# Editing a minibinder against Blattabacterium ferritin

The target is ferritin from Blattabacterium.

Target sequence: MLSEKIQTELIKQLNRESESSQLYLSMASWVERKGYEGICEFLYDHSNEERIHMLKLIRYINKRGGNVVSYNNNISIINITCVSLKELFMKLFEHEKKISKEINYLVEISFQEKDYFTYSFLQWYVEEQIEEEALSKMILDKIKLIGEDKGGLYLFDRDIKNFHKNKKF

Starting binder sequence: HHRPLSRRARRRLRELARRNRRAIRRGESDDDVLAGIFFFLADLFQEFRFDDAFFDFWLDLAEENLGDDTTARDILDFIERRLQ

Predicted structure:
Amino acid sequence: MLSEKIQTELIKQLNRESESSQLYLSMASWVERKGYEGICEFLYDHSNEERIHMLKLIRYINKRGGNVVSYNNNISIINITCVSLKELFMKLFEHEKKISKEINYLVEISFQEKDYFTYSFLQWYVEEQIEEEALSKMILDKIKLIGEDKGGLYLFDRDIKNFHKNKKF
Amino acid sequence: HHRPLSRRARRRLRELARRNRRAIRRGESDDDVLAGIFFFLADLFQEFRFDDAFFDFWLDLAEENLGDDTTARDILDFIERRLQ
């Protein structure tokens, strides 16, 4: 059985994963209006991946006797305040780092409580966050390298669809 | 109805079961054997993180073993039953 503390923190993480999916979706919409087709596709795909993260949490909480019906399902504002691709990917990298800290906290409390089911479940998220941080950092670094070079940006937009994590086969 | 586990996942779970049955036979405490089982499962969960059948199996394991009195034997019995 989930402790009250673990259940509370898993529901918070569920809300974070939902927010992540909406954030990527909102950013994809912004990028689409700017004409970056490749980046748009990458962000839509990533939004779907974050939704999978959310669904795994829901299923786990339900299987452990929790109740997620009351979780906060707010939809993020689609209108993004970003003024540039650099700012967009900076926000994504910071978001992923924040998620990683929250996952690490969950791992810590599950281990302290000897909740080995939750500890084992969270290892899936630990591995995902390692990949998410690395990918978002790599993309941000490439955007910084390109700077104001429109030709470089055109090539990056063309090639970014190849920067996916391991995809479901 | 359960999606079938891959041959590789089944082999790894058999290895888990054999190792921990030996630990029980050697007289290791239930707490120590449980910890060993879950550290092994954590490794497998990362190894098979894109395997939906393994995830479903793991969720069923977690659901069937909700009780505070769940023993290492209970976990191994579940795993071995699912491998038949």
């Amino acid at each position: 059985m989930l402790s009250e503390k673990i259940q509370t923190e898993l529901i918070k993480q569920l809300n974070r994963e939902s927010e992540s999916s909406q954030l990527y979706l909102s950013m994809a919409s912004w990028v689409e209006r700017k004409g970056y087709e490749g980046i748009c596709e990458f962000l839509y795909d990533h939004s779907n991946e974050e939704r999978i993260h959310m669904l795994k949490l829901i299923r786990y909480i339900n299987k452990r006797g929790g109740n997620v019906v009351s979780y906060n399902n707010n939809i993020s504002i689609i209108n993004i305040t970003c003024v540039s691709l650099k700012e967009l990917f900076m926000k994504l990298f910071e978001h992923e780092k924040k998620i990683s800290k929250e996952i690490n906290y969950l791992v810590e409390i599950s281990f302290q409580e000897k909740d080995y089911f939750t500890y084992s479940f969270l290892q899936w998220y630990v591995e995902e966050q390692i990949e998410e941080e690395a990918l978002s950092k790599m993309i941000l670094d490439k955007i910084k390298l390109i700077g104001e070079d429109k030709g470089g940006l055109y090539l990056f937009d063309r090639d970014i669809k190849n920067f996916h994590k391991n995809k479901k086969f | 109805h359960h999606r079938p586990l891959s041959r590789r996942a089944r082999r790894r779970l058999r290895e888990l079961a054999r190792r921990n049955r030996r630990a029980i036979r050697r007289g290791e405490s239930d707490d120590d054997v449980l910890a060993g089982i879950f550290f092994f499962l954590a490794d497998l969960f990362q190894e098979f993180r894109f395997d939906d059948a393994f995830f479903d199996f793991w969720l069923d394991l977690a659901e069937e073993n909700l009780g505070d009195d769940t023993t290492a034997r209970d976990i191994l019995d579940f795993i071995e039953r699912r491998l038949q």

Every structure and outcome here is a computed prediction, and nothing has been measured in the lab.

## Step 1: A62K

A62K comes out behind the starting design in the prediction. The binder's Ala62, in helix 3, rests against the target's Phe117, and with lysine there the binder cannot be placed reliably. A long, charged side chain probably fits poorly beside that ring. The start remains the parent sequence, the best design so far.

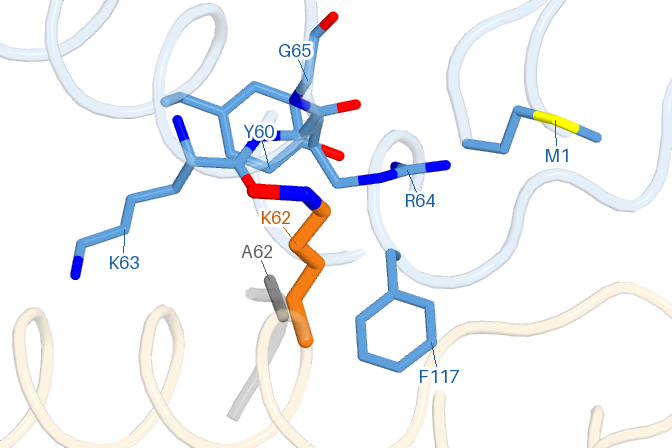
A62K near the target's Tyr60, Arg64 and Phe117, with the old side chain gray, the new one orange and target residues blue. Only one of the repeated predictions is pictured each time, with dashes for its possible hydrogen bonds; a bond that most other predictions lack is treated as absent in the text.

## Step 2: F45M

F45M brings a large predicted gain. In binder helix 2, Phe45 touches the target's Ser120, Phe121 and Trp124, whereas methionine keeps only Trp124. The contacts alone don't explain the gain, though a flexible side chain may fit more comfortably than a rigid ring. This variant becomes the parent sequence.

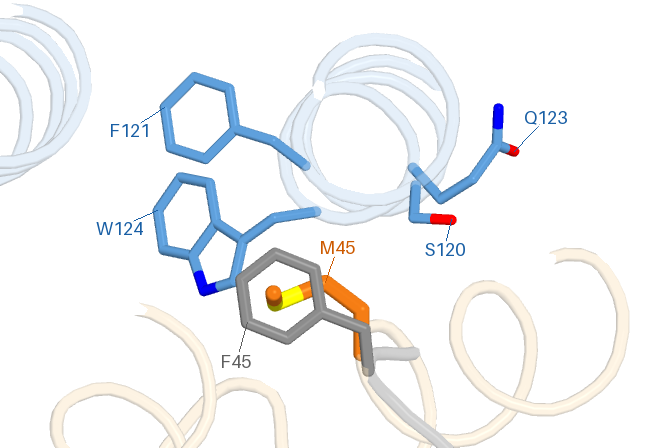
F45M with the target's Ser120, Phe121 and Trp124.

## Step 3: R49I

R49I falls far behind in the prediction. The binder's loop residue Arg49 forms salt bridges with the target's Glu128 and Glu131. Isoleucine keeps the backbone hydrogen bond to the target's Trp124 and still lies against this patch, so the missing positive charge is the likely cost.

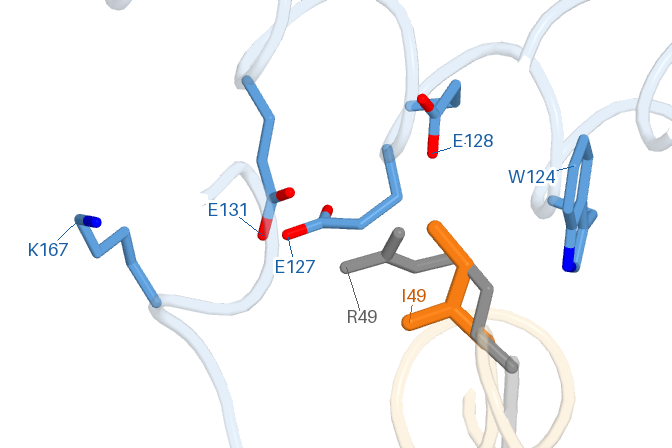
R49I with the target's Trp124, Glu127, Glu128 and Glu131.

## Step 4: A62V

A62V leaves the prediction about level and is not kept. Valine reaches the target's Tyr60 and Arg64 as well as Phe117. Meanwhile, binder Asp60 loses its salt bridge to target Lys63, and binder Asn65 leaves Phe117. These changes may offset each other.

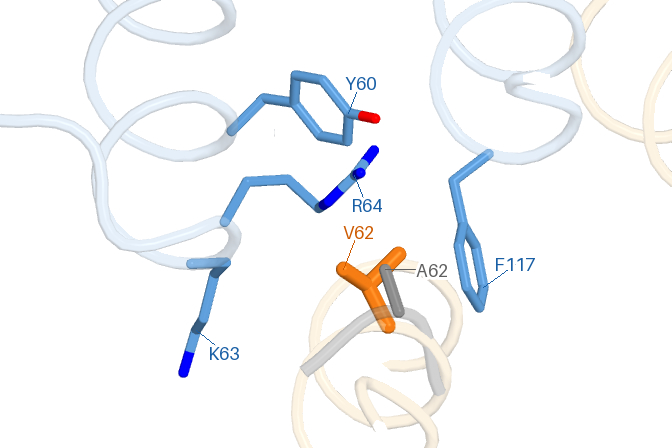
A62V among the target's Tyr60, Arg64 and Phe117.

## Step 5: F38W and A62R

Together, F38W and A62R produce a large predicted loss. In the parent sequence, Phe38 of helix 2 meets the target's Tyr116 and Phe117, and Ala62 also touches Phe117. With both enlarged, no dependable arrangement of the complex emerges. Crowding is plausible, but neither edit can be blamed alone.

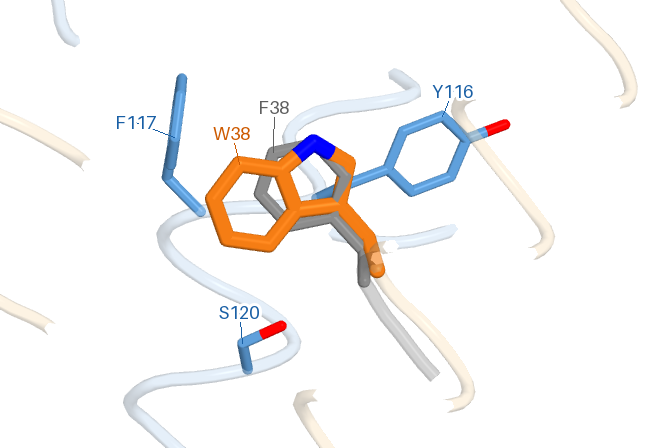
F38W beside the target's Tyr116, Phe117 and Ser120.

## Step 6: L41Q

With L41Q, the prediction hardly moves. Leucine and glutamine alike only graze the target's Ser120 from helix 2, which may explain why a polar replacement is tolerated. Elsewhere, the binder gains backbone hydrogen bonds to target Arg64, while its Trp58 loses target Tyr60 and Phe121. Leucine stays.

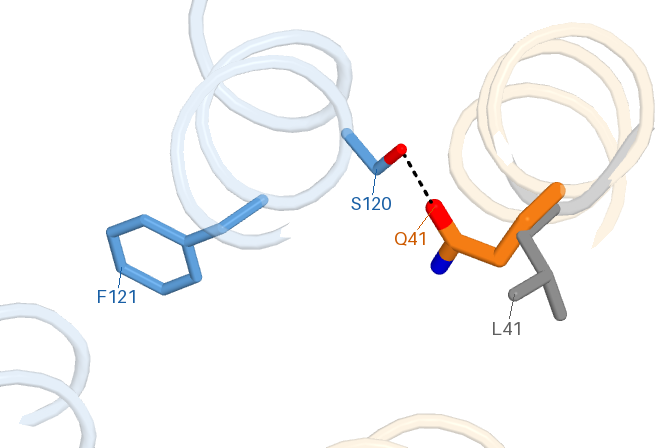
L41Q near the target's Ser120 and Phe121.

## Step 7: F39M and A42L

The pair F39M and A42L comes out far behind in the prediction. In binder helix 2, Phe39 sits against the target's Phe111 and Tyr119, while methionine finds no lasting partner. Leu42 adds target Tyr119 to alanine's contacts with Ser120 and Gln123. Lost aromatic packing, added bulk or both could be responsible.

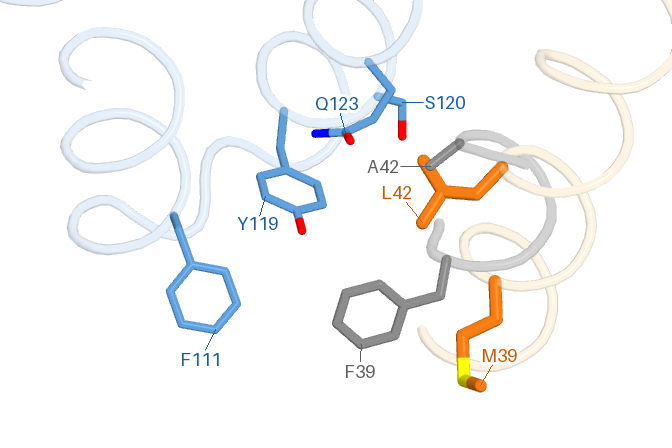
F39M and A42L with the target's Phe111, Tyr119, Ser120 and Gln123.

## Step 8: R49M

R49M gives a large predicted loss. Methionine preserves the backbone hydrogen bond to the target's Trp124 and lies along Glu127 and Glu128, but forms no salt bridges. As with isoleucine, hydrophobic contact seems a poor substitute for charge at this acidic patch.

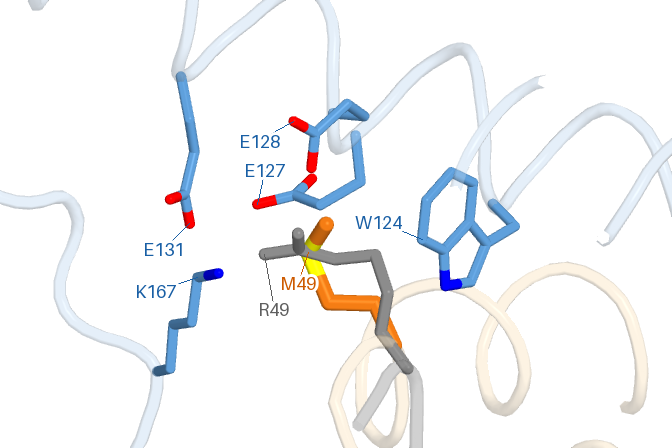
R49M facing the target's Trp124, Glu127, Glu128 and Glu131.

## Step 9: L59R

L59R puts the design far behind in the prediction. The binder's Leu59, in helix 3, nestles among the target's Arg59, Tyr60 and Lys63. With arginine, the binder's placement becomes uncertain, perhaps because a snug hydrophobic group gives way to a positive charge between two others.

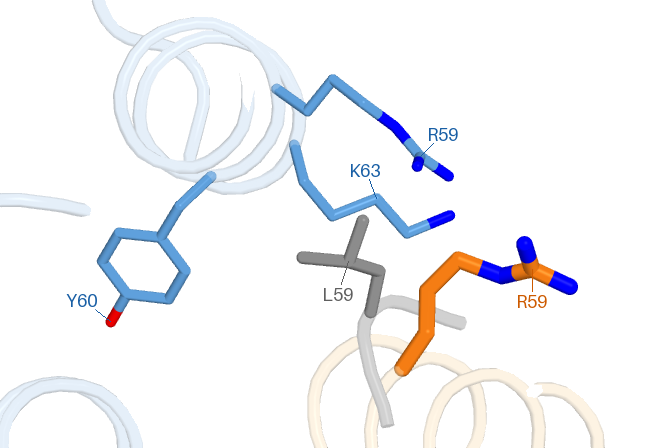
Binder edit L59R with the target's Arg59, Tyr60 and Lys63.

## Step 10: D56N

D56N is roughly a tie in the prediction and is not carried forward. The salt bridge from Asp56, in binder helix 3, to the target's Arg59 becomes a hydrogen bond. Binder Asp60 also loses its bridge to target Lys63, suggesting that these particular charge pairs contribute little.

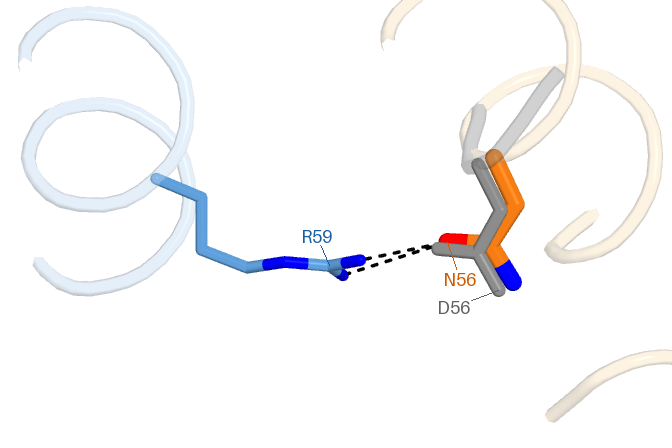
D56N beside the target's Arg59.

## Step 11: A35L and Q46V

A35L and Q46V, both in helix 2, come out ahead in the prediction. Ala35 has no consistent partner, but leucine reaches the target's aromatic Phe111 and Tyr116. Val46 gives up glutamine's hydrogen bond to the backbone of target Gln123 while still touching Gln123 and Glu127. Extra hydrophobic contact may help, though neither edit is tested alone. Both join the parent sequence.

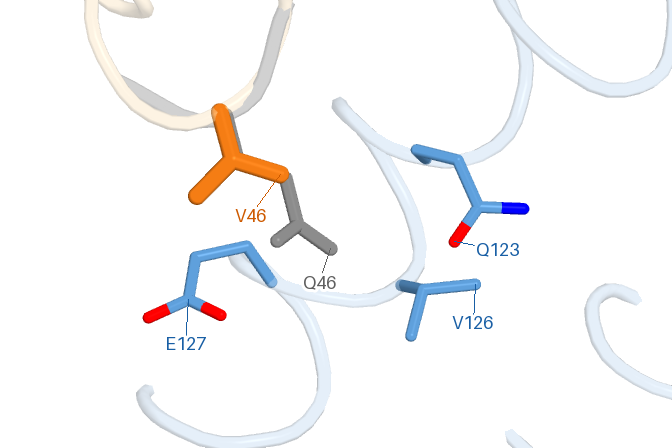
Q46V with the target's Gln123, Val126 and Glu127.

## Step 12: A62E

A large predicted loss follows A62E. Glutamate gains a salt bridge to the target's Arg64, but binder Asn65 leaves target Phe117, and binder Leu66 loses its backbone hydrogen bond with target Met1. Given the lysine and valine results, position 62 appears to prefer a small, uncharged side chain.

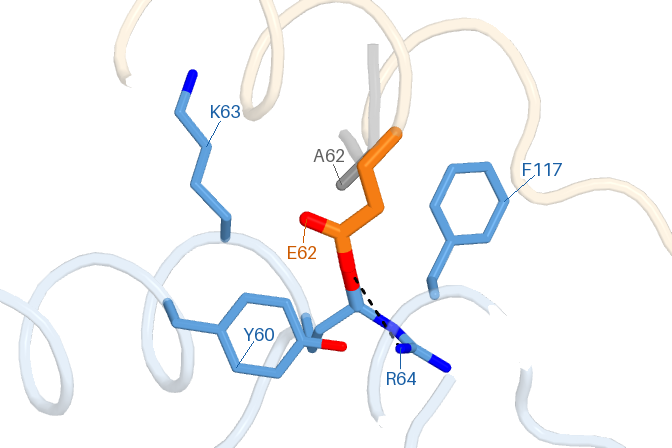
A62E among the target's Tyr60, Arg64 and Phe117.

## Step 13: N65R

N65R comes out behind in the prediction. Asn65, in binder helix 3, leans on the target's Phe117, whereas arginine makes no stable contact. The backbone hydrogen bond from binder Ala62 to target Arg64 also disappears. The longer, charged side chain may have nowhere useful to settle.

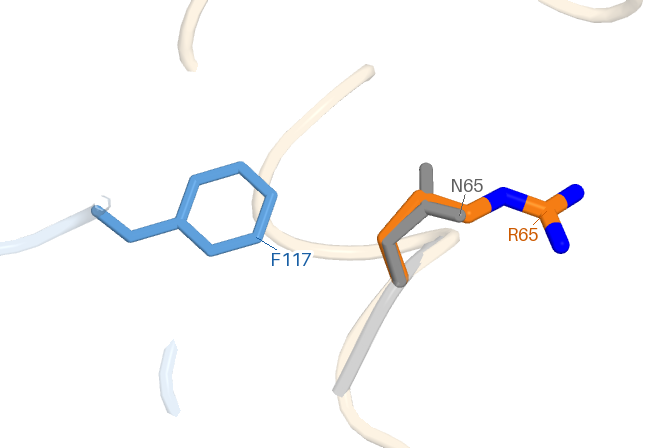
N65R near the target's Phe117.

## Step 14: F38Y and R49Q

Combining F38Y with R49Q leads to a large predicted loss. Binder Tyr38 keeps phenylalanine's contacts. Binder Gln49 hydrogen bonds to the target's Glu128 but lacks arginine's salt bridges, which in this parent sequence reach Glu127, Glu128 and Glu131. Earlier edits at position 49 make lost charge the likelier cause, although tyrosine may contribute.

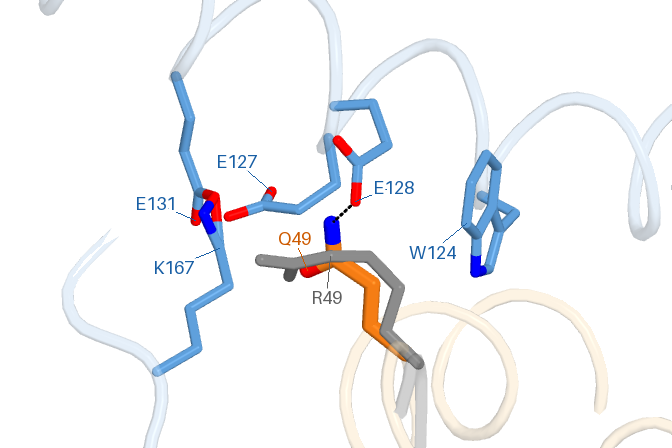
R49Q with the target's Trp124, Glu127, Glu128 and Glu131.

## Step 15: L59D

L59D lands far behind in the prediction. Aspartate forms a salt bridge with the target's Arg59 but loses leucine's contact with Tyr60, and binder Met45 separates from target Trp124. Since both charges fare badly here, hydrophobic packing is probably what this position supplies.

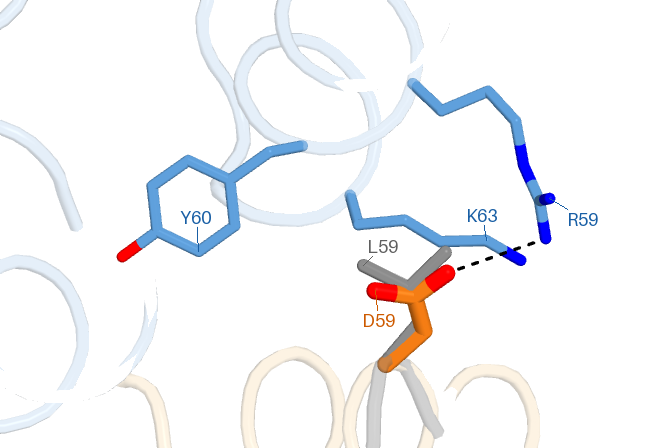
Binder edit L59D beside the target's Arg59, Tyr60 and Lys63.

## Step 16: L66G

L66G yields a predicted gain and enters the parent sequence. Leu66, in binder helix 3, touches the target's Met1 and Arg64, while glycine retains only the backbone hydrogen bond with Met1. The contacts offer no clear reason for the gain, though glycine might relieve crowding or backbone strain.

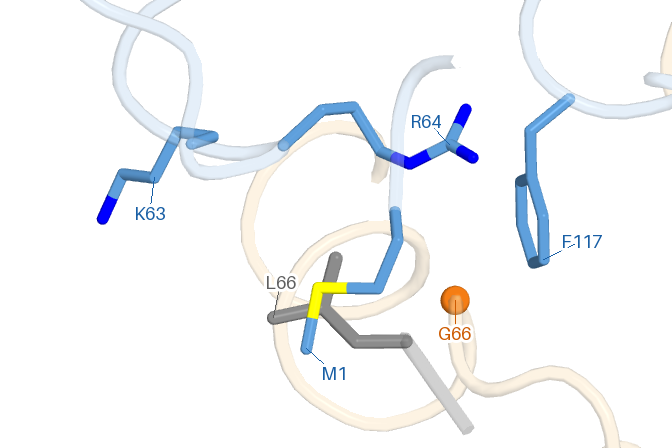
L66G near the target's Met1 and Arg64.

## Step 17: F38H

F38H draws about even in the prediction, so phenylalanine stays. Histidine still meets the target's Tyr116 and Phe117, although the backbone hydrogen bond to Ser120 is gone. A ring of roughly similar size may be enough here.

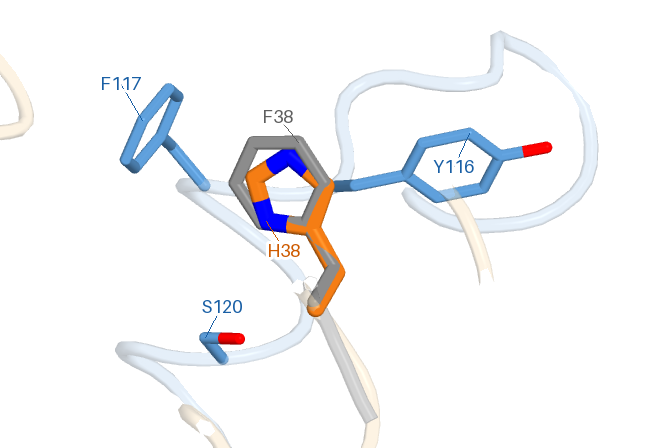
F38H with the target's Tyr116, Phe117 and Ser120.

## Step 18: F55H and L59V

F55H with L59V results in a large predicted loss. In binder helix 3, Phe55 lies against the target's Lys56, Arg59 and Phe121, whereas histidine hydrogen bonds to Lys56 and touches Trp124. Binder Val59 keeps only target Lys63. Reduced hydrophobic contact is a likely cause, but the edits' shares cannot be separated.

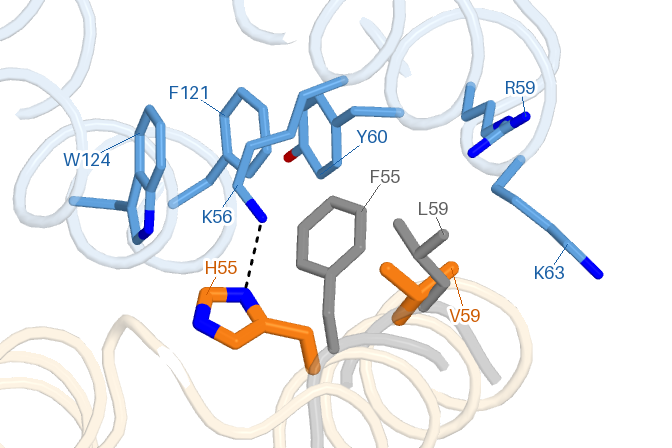
F55H and L59V with the target's Lys56, Arg59, Tyr60, Lys63, Phe121 and Trp124.

## What this target wants from a binder

The best design of the series carries A35L, F45M, Q46V and L66G. It comes out far ahead of the start in the prediction, with a confidently modelled interface.

Final binder sequence: HHRPLSRRARRRLRELARRNRRAIRRGESDDDVLLGIFFFLADLMVEFRFDDAFFDFWLDLAEENGGDDTTARDILDFIERRLQ

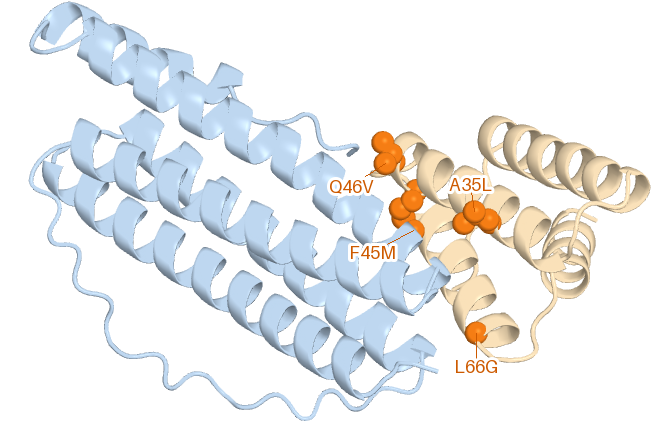
The whole final complex, with the target pale blue, the binder pale orange and side chains that differ from the start as orange spheres.

The predictions favor arginine at binder position 49, facing the target's Glu127, Glu128 and Glu131, and leucine at binder position 59, against the target's Arg59, Tyr60 and Lys63. Beside target Trp124, they strongly prefer methionine to phenylalanine at binder position 45.

Around target Phe117, they favor a modest ring at binder position 38, alanine or valine at 62, and asparagine over arginine at 65, with glycine over leucine nearby at 66. Support for the binder's Leu35, Phe39, Ala42, Val46 and Phe55 is less direct, since it comes from paired edits.

The choices to avoid are neutral replacements at binder position 49 and charged ones at 59 or 62. At those last two sites, even a variant that gains a salt bridge ends in a large predicted loss.